A histidine, set between an arginine and an aspartate on a helix, marked this site on a helix-turn-helix protein from Microbacterium. The binder was an antibody Fv, numbered here sequentially along each chain. All structures and binding effects below were computed, and none was measured.

Target sequence: MSPATDSAAWADFSSALGRRLQEARHDLNLTQEQVASASGISTFTYQKLENGESNPGTPANPRLHTIASLAKVLKIDIGDLVSPPPDEATAPDRRRAEV

Starting Fv: VH: EVQLQQSGAELVKPGASVKLSCTASGFSISKRAIHWVKQRPEQGLEWIGRILTKEGEIKYDPKFQGKATITADTSSNTAYLQLSSLTSEDTAVYYCARLSPYWYWGQGTTLTVSS VL: DIVLTQSQKFMSTSVGDRVSVTCKASQNIGSDLAWYQQKPGQSPKALIYSASKRASGVPDRFTGSGSGTDFTLTISNVQSEDLAEYFCQQLYGAPWTFGGGTKLEIK

Here is the predicted structure of the unmutated complex.
């Protein structure tokens, strides 16, 4: 992947990861504070992961250790949490899918 | 494409039971929760409960305990809502939905309970 | 239970206008709020999730804002096809509760 394409593909992957974290948390009726506490990270860090960004406009890049901890707390297969891997995936957008 | 196909409209008598179905395509209900929601014009939308088969978990809103029974058949990718001891208060549109960052809704099933 | 209040049950507007639909939660729910559009005879369609993120395929004229207890759905450049009911939903905790809805009429 080119550096520009890698950055865009990673942004889409990070956004999808955040969405899956939120989905799993909602399925378990847990708050962001509960997930963060059980995972050993701050609520602020967890909120950034759900939003797909470490800072405004900057895609999140969590450590594997963090992802593994979250998968355990959220009772989700780590493969489901990080699938599909980043290649040329785009954000969900039905208008874009028709182009 | 994610789709939730619900069973057709039902007209039933008070005191009877009914079983509504919701068949998923584009994803497996063995991995994701399926929710049920009741909609009435004056009372709005009310969450009934959800089934999360991968965890063997079924949860209900307390006011639907004893009224609603949610089940699933993962081999047919279908969730069910059974409503018992029907009264006129059960007349509503019932939706199934899958939660992702937001809810993907089925088309709804109209249930009319009439003498 | 978390109560979501949409104080305006009806709103009337014209094509090209800008309107805002409000939703107030009975407790702090962070950003765990979604907005839906429901046209007569149809199932709900997601517009906004996580308070401010647009769902797939939703036009840019729909924007969400707010956090904590006060949330707003803004429709810029209202179109005739925006005739619908709009309601909020909290995703903070079960039971999952919904706002009472705001019916938008276009004249």
């Amino acid at each position: 992947m080119s550096p520009a394409t890698d950055s865009a593909a990673w942004a889409d992957f990070s956004s999808a990861l955040g969405r899956r974290l939120q989905e799993a948390r909602h399925d378990l009726n847990l708050t962001q504070e509960q997930v963060a506490s059980a995972s050993g990270i701050s609520t602020f860090t967890y909120q950034k992961l759900e939003n797909g960004e470490s800072n405004p406009g900057t895609p999140a890049n969590p450590r594997l250790h963090t992802i593994a901890s979250l998968a355990k707390v959220l009772k989700i297969d780590i493969g489901d949490l990080v699938s599909p891997p980043p290649d040329e995936a785009t954000a969900p957008d039905r208008r874009r899918a028709e182009v | 494409e994610v789709q939730l196909q619900q069973s057709g409209a039902e007209l039933v008598k008070p005191g009877a039971s009914v079983k509504l179905s919701c068949t998923a395509s584009g994803f497996s209900i063995s991995k994701r929760a399926i929710h049920w929601v009741k909609q009435r014009p004056e009372q709005g939308l009310e969450w009934i409960g959800r089934i999360l088969t991968k965890e063997g978990e079924i949860k209900y809103d307390p006011k639907f305990q004893g009224k609603a029974t949610i089940t699933a058949d993962t081999s047919s990718n279908t969730a069910y809502l059974q409503l018992s001891s029907l009264t006129s208060e059960d007349t509503a549109v019932y939706y199934c939905a899958r939660l992702s960052p937001y809810w993907y809704w089925g088309q709804g099933t109209t249930l009319t309970v009439s003498s | 239970d978390i109560v979501l209040t949409q104080s305006q049950k009806f709103m009337s507007t014209s094509v090209g206008d800008r309107v805002s639909v409000t939703c107030k939660a009975s407790q702090n729910i962070g950003s765990d709020l979604a907005w839906y559009q429901q046209k007569p005879g149809q199932s709900p369609k997601a517009l906004i999730y996580s308070a401010s993120k647009r769902a797939s395929g939703v036009p840019d004229r729909f924007t969400g804002s707010g956090s904590g207890t006060d949330f707003t759905l803004t429709i810029s450049n209202v179109q005739s096809e925006d005739l619908a009911e709009y309601f909020c939903q909290q995703l903070y905790g079960a039971p999952w509760t919904f706002g009472g809805g705001t019916k938008l009429e276009i004249k």

In the starting model, target His26 lay against heavy Leu99, light Leu91 and light Trp96. Heavy Arg32 paired with target Glu23 and light Asp32 with target Arg25, while heavy Arg50 hydrogen-bonded to the backbone of target Asp27. This design was the initial reference, and each variant was built on and compared with the reference of its time. From here on, residues marked heavy or light are the antibody's, and all others are the target's.

The light W96A variant's predicted binding paralleled the reference. Truncating this CDR-L3 tryptophan removed its contact with His26, but the pose shifted, with heavy His35 bonding to Asp27 and heavy Glu57 pairing with Lys75. These gains may have offset the loss. The mutation was not kept.

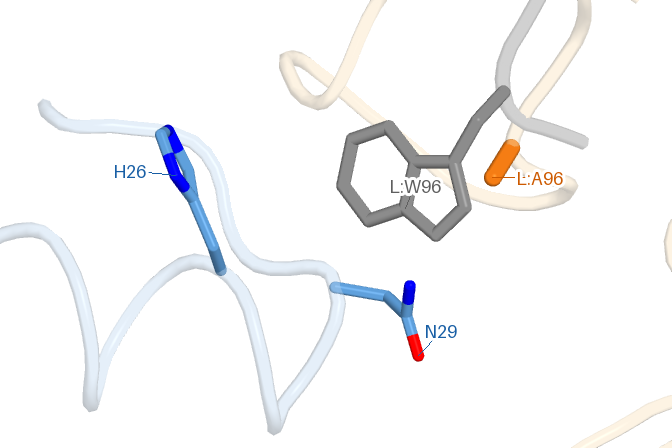
Light W96A near His26 and Asn29, with the old side chain gray, the new one orange and target residues blue. In every panel, a dashed line is a polar contact in that particular model; some don't hold up in repeat predictions, and the text doesn't count them.

The computed binding call for heavy R50L with light K53E was a loss. Both basic residues had donated hydrogen bonds to the target backbone, heavy Arg50 at Asp27 and light Lys53 at Asn51, which neither leucine nor glutamate side chains could ordinarily do. The variant could not be placed reliably, so the blame could not be divided, and it was dropped.

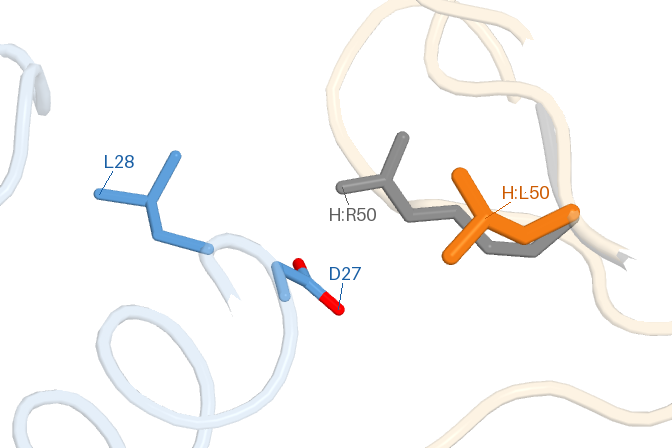
Heavy R50L, laid onto the earlier design's pose, beside Asp27 and Leu28.

Heavy R32K with light D32G was classed as affinity-neutral in the prediction. In CDR-H1, lysine preserved the salt bridge to Glu23. In CDR-L1, glycine gave up the bridge to Arg25 but also removed a negative charge near Glu50, plausibly an even trade, and heavy Trp103 came into contact with His26. The reference stood.

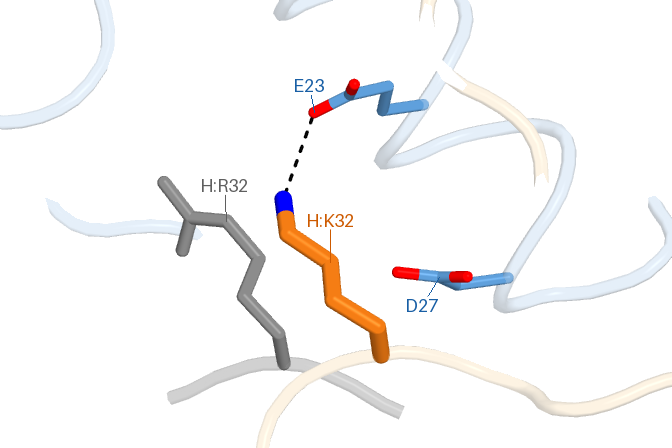
Heavy R32K with Glu23 and Asp27.

Heavy P101V with light K53R outperformed the reference in predicted binding. The CDR-H3 proline had rested against Arg19, whereas the branched valine reached Gln22 as well, and the backbone of neighboring heavy Ser100 gained a hydrogen bond to His26. In CDR-L2, arginine retained the lysine's bond to the Asn51 backbone. Fuller packing along the helix was a likely explanation, although neither mutation was tried alone. The pair became the reference.

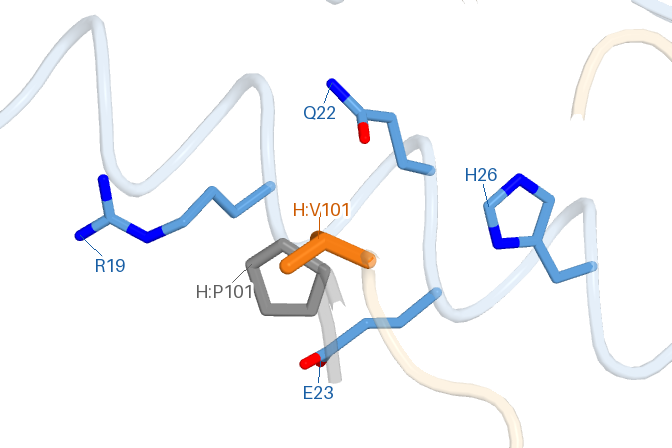
Heavy P101V with Arg19, Gln22, Glu23 and His26.

For light I29S, the computed call was no change. This CDR-L1 isoleucine had only grazed Gln32 and Gln47, so there was apparently little to lose when serine fell out of reach. Light Asp32 picked up a hydrogen bond to His26, but the variant was set aside.

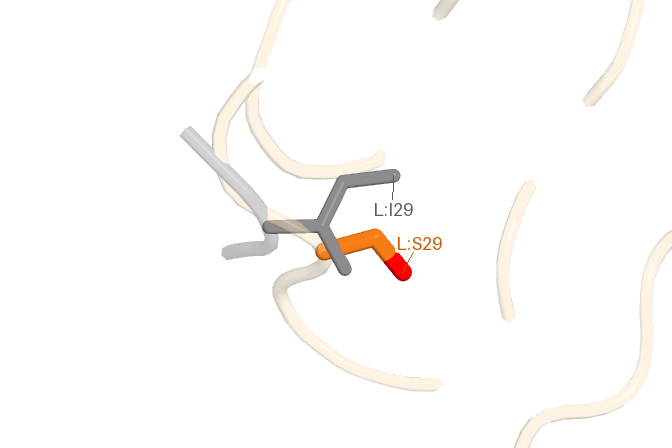
Light I29S, with no target residue close enough to be drawn.

Light S50Q was predicted to be affinity-neutral. The CDR-L2 serine had hydrogen-bonded to Gln22, and the longer glutamine lay against that residue instead, while the light Arg53 side chain gained a bond to Asn51. The serine's bond therefore seemed replaceable, though serine stayed in the reference.

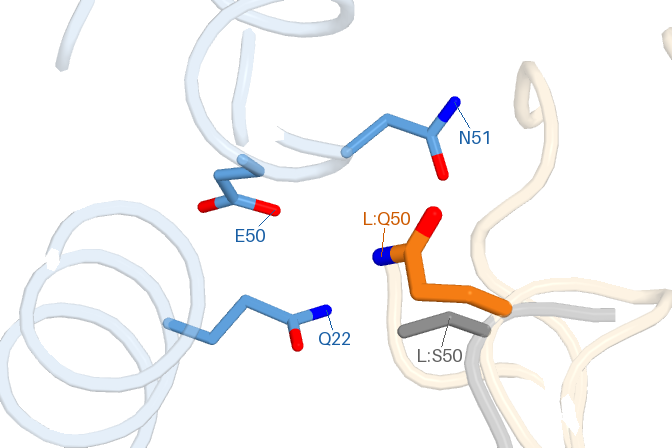
Light S50Q with Gln22, Glu50 and Asn51.

The heavy R50V variant's modelled binding fell short of the reference. Valine, short and nonpolar, could not bond to the Asp27 backbone and merely brushed Asn29, and nearby heavy Leu52 lost its hold on Asp27. Together with the earlier leucine variant, this suggested that CDR-H2 needed a long hydrogen-bond donor here. Arginine was retained.

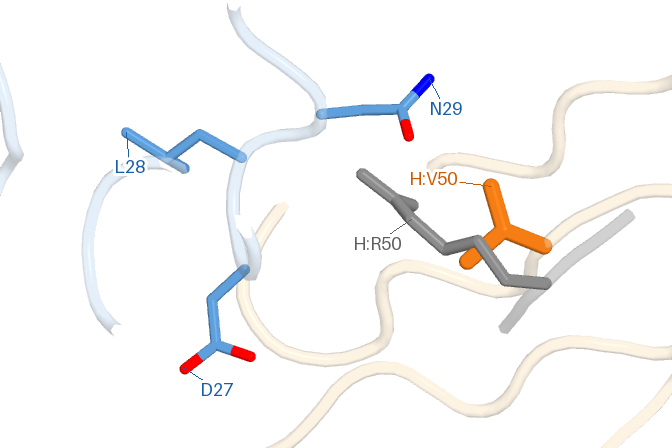
Heavy R50V with Asp27, Leu28 and Asn29.

The predicted call for light W96I was no change. In this reference, the tryptophan touched His26 and Asn29 and hydrogen-bonded to the latter, while isoleucine made only glancing contact with Asn29. The pose moved, shedding bonds from the antibody backbone to His26 and Arg25 as light Asp32 gained one to His26. The contacts did not explain why this cost so little. The mutation was left behind.

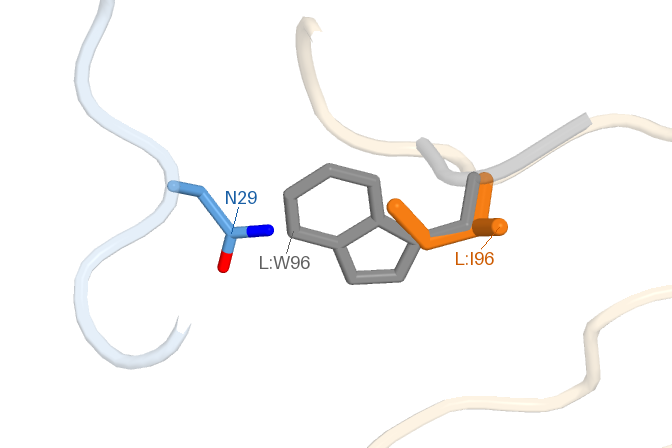
Light W96I beside Asn29, with the old binder laid onto the new pose.

Light S50Y with light G93L was classed as affinity-reducing in the model. Tyrosine bonded to Gln32 in place of the serine's partner, Gln22. The leucine in CDR-L3 only skimmed Asn29 and Thr31, and adjacent light Ala94 lost contact with Asn29. Added bulk at either position, or loss of the glycine's flexibility, could have been responsible. Neither mutation was kept.

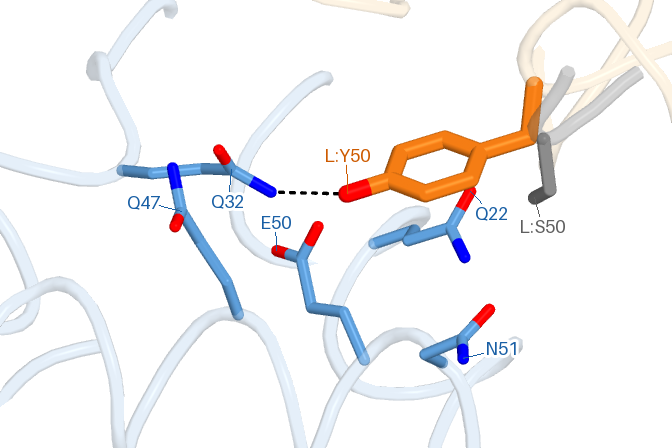
Light S50Y with Gln22, Gln32, Gln47, Glu50 and Asn51.

Heavy R32Y with light Y92Q underperformed the reference in predicted binding. Heavy Arg32 had been bridging to both Glu23 and Asp27, whereas tyrosine simply leaned on Glu23. The glutamine in CDR-L3 preserved much of what light Tyr92 had done at Arg25, Thr31 and Gln32. Lost positive charge was thus the likelier cause, consistent with the earlier tolerance of lysine, though it was not isolated. The pair was discarded.

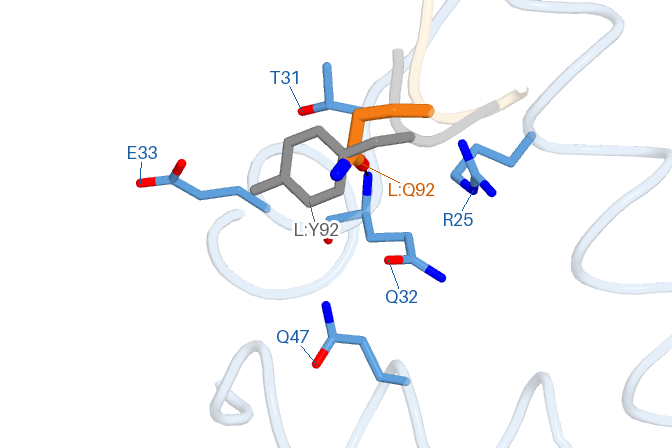
Light Y92Q with Arg25, Thr31, Gln32, Glu33 and Gln47.

The computed call for light A94D was a gain. Alanine had only rested against Asn29, in a target loop. Aspartate kept that contact and added a hydrogen bond, its carboxylate being a natural acceptor for an asparagine amide. The pose also adjusted, with heavy Ala33 meeting Asp27, heavy Leu99 leaving His26, and heavy Ser100 turning its side-chain bond from Glu23 to His26. The benefit belonged to this single mutation, though perhaps not to its new bond alone, and it entered the reference.

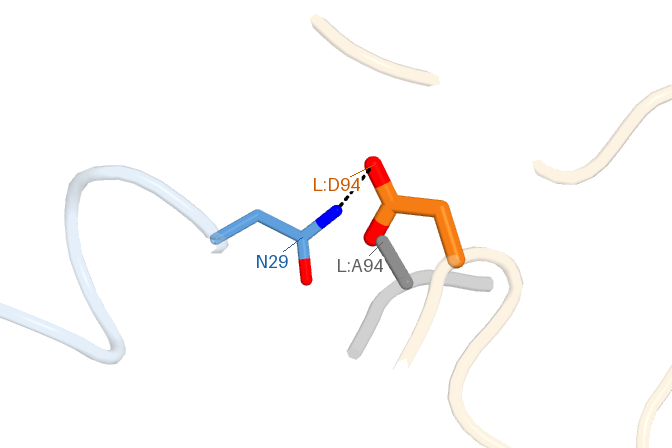
Light A94D beside Asn29, with the old binder laid onto the new pose.

Heavy L52N with heavy Y102R was predicted to be affinity-neutral. Asparagine exchanged the leucine's packing against Asp27 for a bond to its backbone. In CDR-H3, the tyrosine had lain against Arg19 and Glu23. Arginine formed a salt bridge with Glu23 but sat near the like-charged Arg20, and heavy Arg98 lost its own bridge to Glu23 as the pose moved. These effects may have cancelled, and the reference was unchanged.

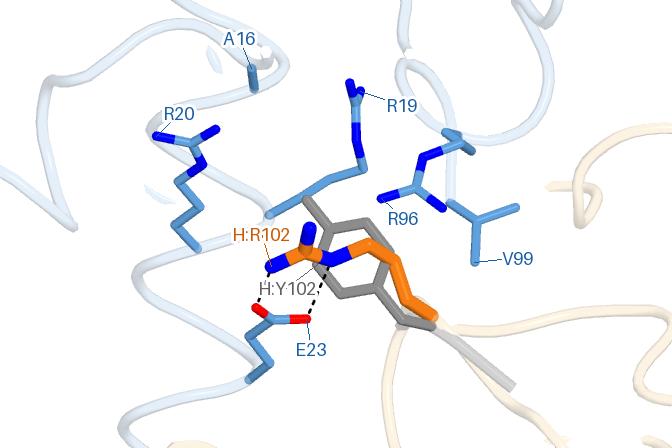
Heavy Y102R with Arg19, Arg20 and Glu23 among the surrounding target residues.

Light Y49L with light S50A fell far below the reference in predicted binding. The framework tyrosine had lain against Arg19, a favorable pairing of aromatic ring and arginine, and leucine made no lasting contact. Alanine could not bond to Gln22. The pose shifted, and heavy Ser100 and light Asp32 both lost contacts with His26. Since S50Q had surrendered the Gln22 bond without apparent cost, the tyrosine was the stronger suspect, but this remained an inference. Both original residues stayed.

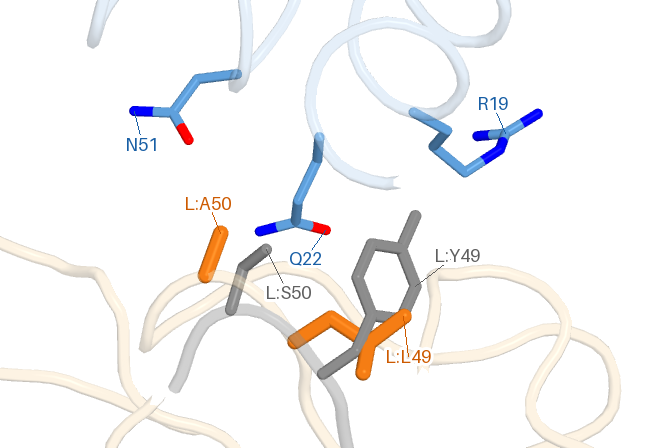
Light Y49L and S50A with Arg19, Gln22 and Asn51.

The modelled call for heavy Y102R with heavy W103F was a gain. Arginine again took over the Glu23 salt bridge from heavy Arg98, this time adding a bond from its own backbone, with no close approach to Arg20 evident. In the shifted pose, heavy Arg50 and heavy Lys59 both reached Asn29. Neither tryptophan nor phenylalanine at heavy position 103 held a consistent target contact, so any effect there was presumably indirect. Y102R had been neutral alongside L52N, so the credit went to the pair, which became the reference.

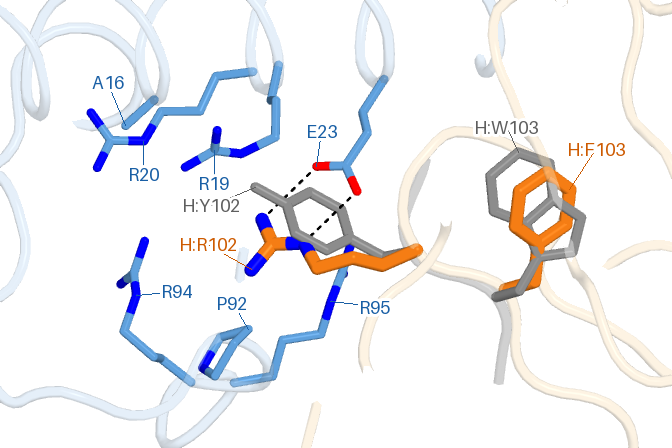
Heavy Y102R and W103F with Arg19, Arg20 and Glu23 among the surrounding target residues.

Heavy L52N with light W96R was classed as affinity-neutral in the prediction. Asparagine again bonded to the Asp27 backbone, and arginine replaced the tryptophan's packing against His26 and Asn29 with a bond to the His26 backbone. The pose moved, and heavy Arg50 lost its bonds to Asp27 and Asn29. The new bonds may have compensated, suggesting that the role of heavy Arg50 depended on its surroundings. Neither mutation was adopted.

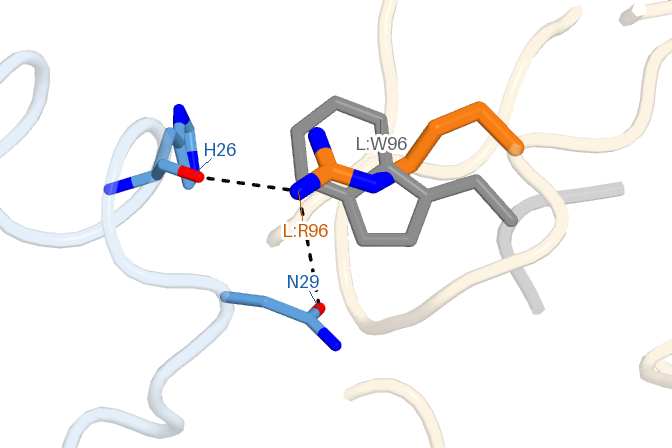
Light W96R with His26 and Asn29.

The best design overall therefore carried heavy P101V, Y102R and W103F with light K53R and A94D. Its interface was modelled with confidence, and its predicted binding was far better than that of the starting Fv.

Final Fv: VH: EVQLQQSGAELVKPGASVKLSCTASGFSISKRAIHWVKQRPEQGLEWIGRILTKEGEIKYDPKFQGKATITADTSSNTAYLQLSSLTSEDTAVYYCARLSVRFYWGQGTTLTVSS VL: DIVLTQSQKFMSTSVGDRVSVTCKASQNIGSDLAWYQQKPGQSPKALIYSASRRASGVPDRFTGSGSGTDFTLTISNVQSEDLAEYFCQQLYGDPWTFGGGTKLEIK

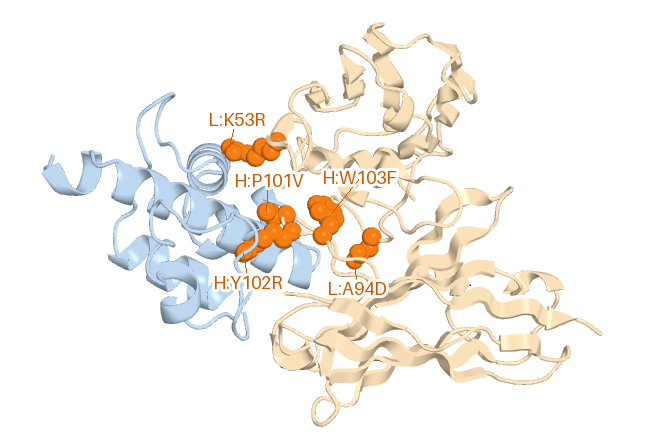
The whole final complex, with the target pale blue, the binder pale orange and side chains that differ from the start as orange spheres.

Taken together, the predictions favored positive charge facing Glu23 and Asp27, supplied by heavy positions 32 and 102, and a long donor at heavy 50 to reach the Asp27 backbone. They favored a short acceptor such as aspartate at light 94 for Asn29. In combination with other mutations, they also supported valine at heavy 101 along Arg19 and Gln22, tyrosine at light 49 against Arg19, and a basic donor at light 53 for the Asn51 backbone. His26 was held by heavy Ser100 and light Asp32, Leu91 and Trp96, although light 96 tolerated very different side chains. The changes to avoid, on these predictions, were aliphatic residues at heavy 50, removing the charge at heavy 32, adding bulk at light 50 and 93 together, and trimming light 49 and 50 together.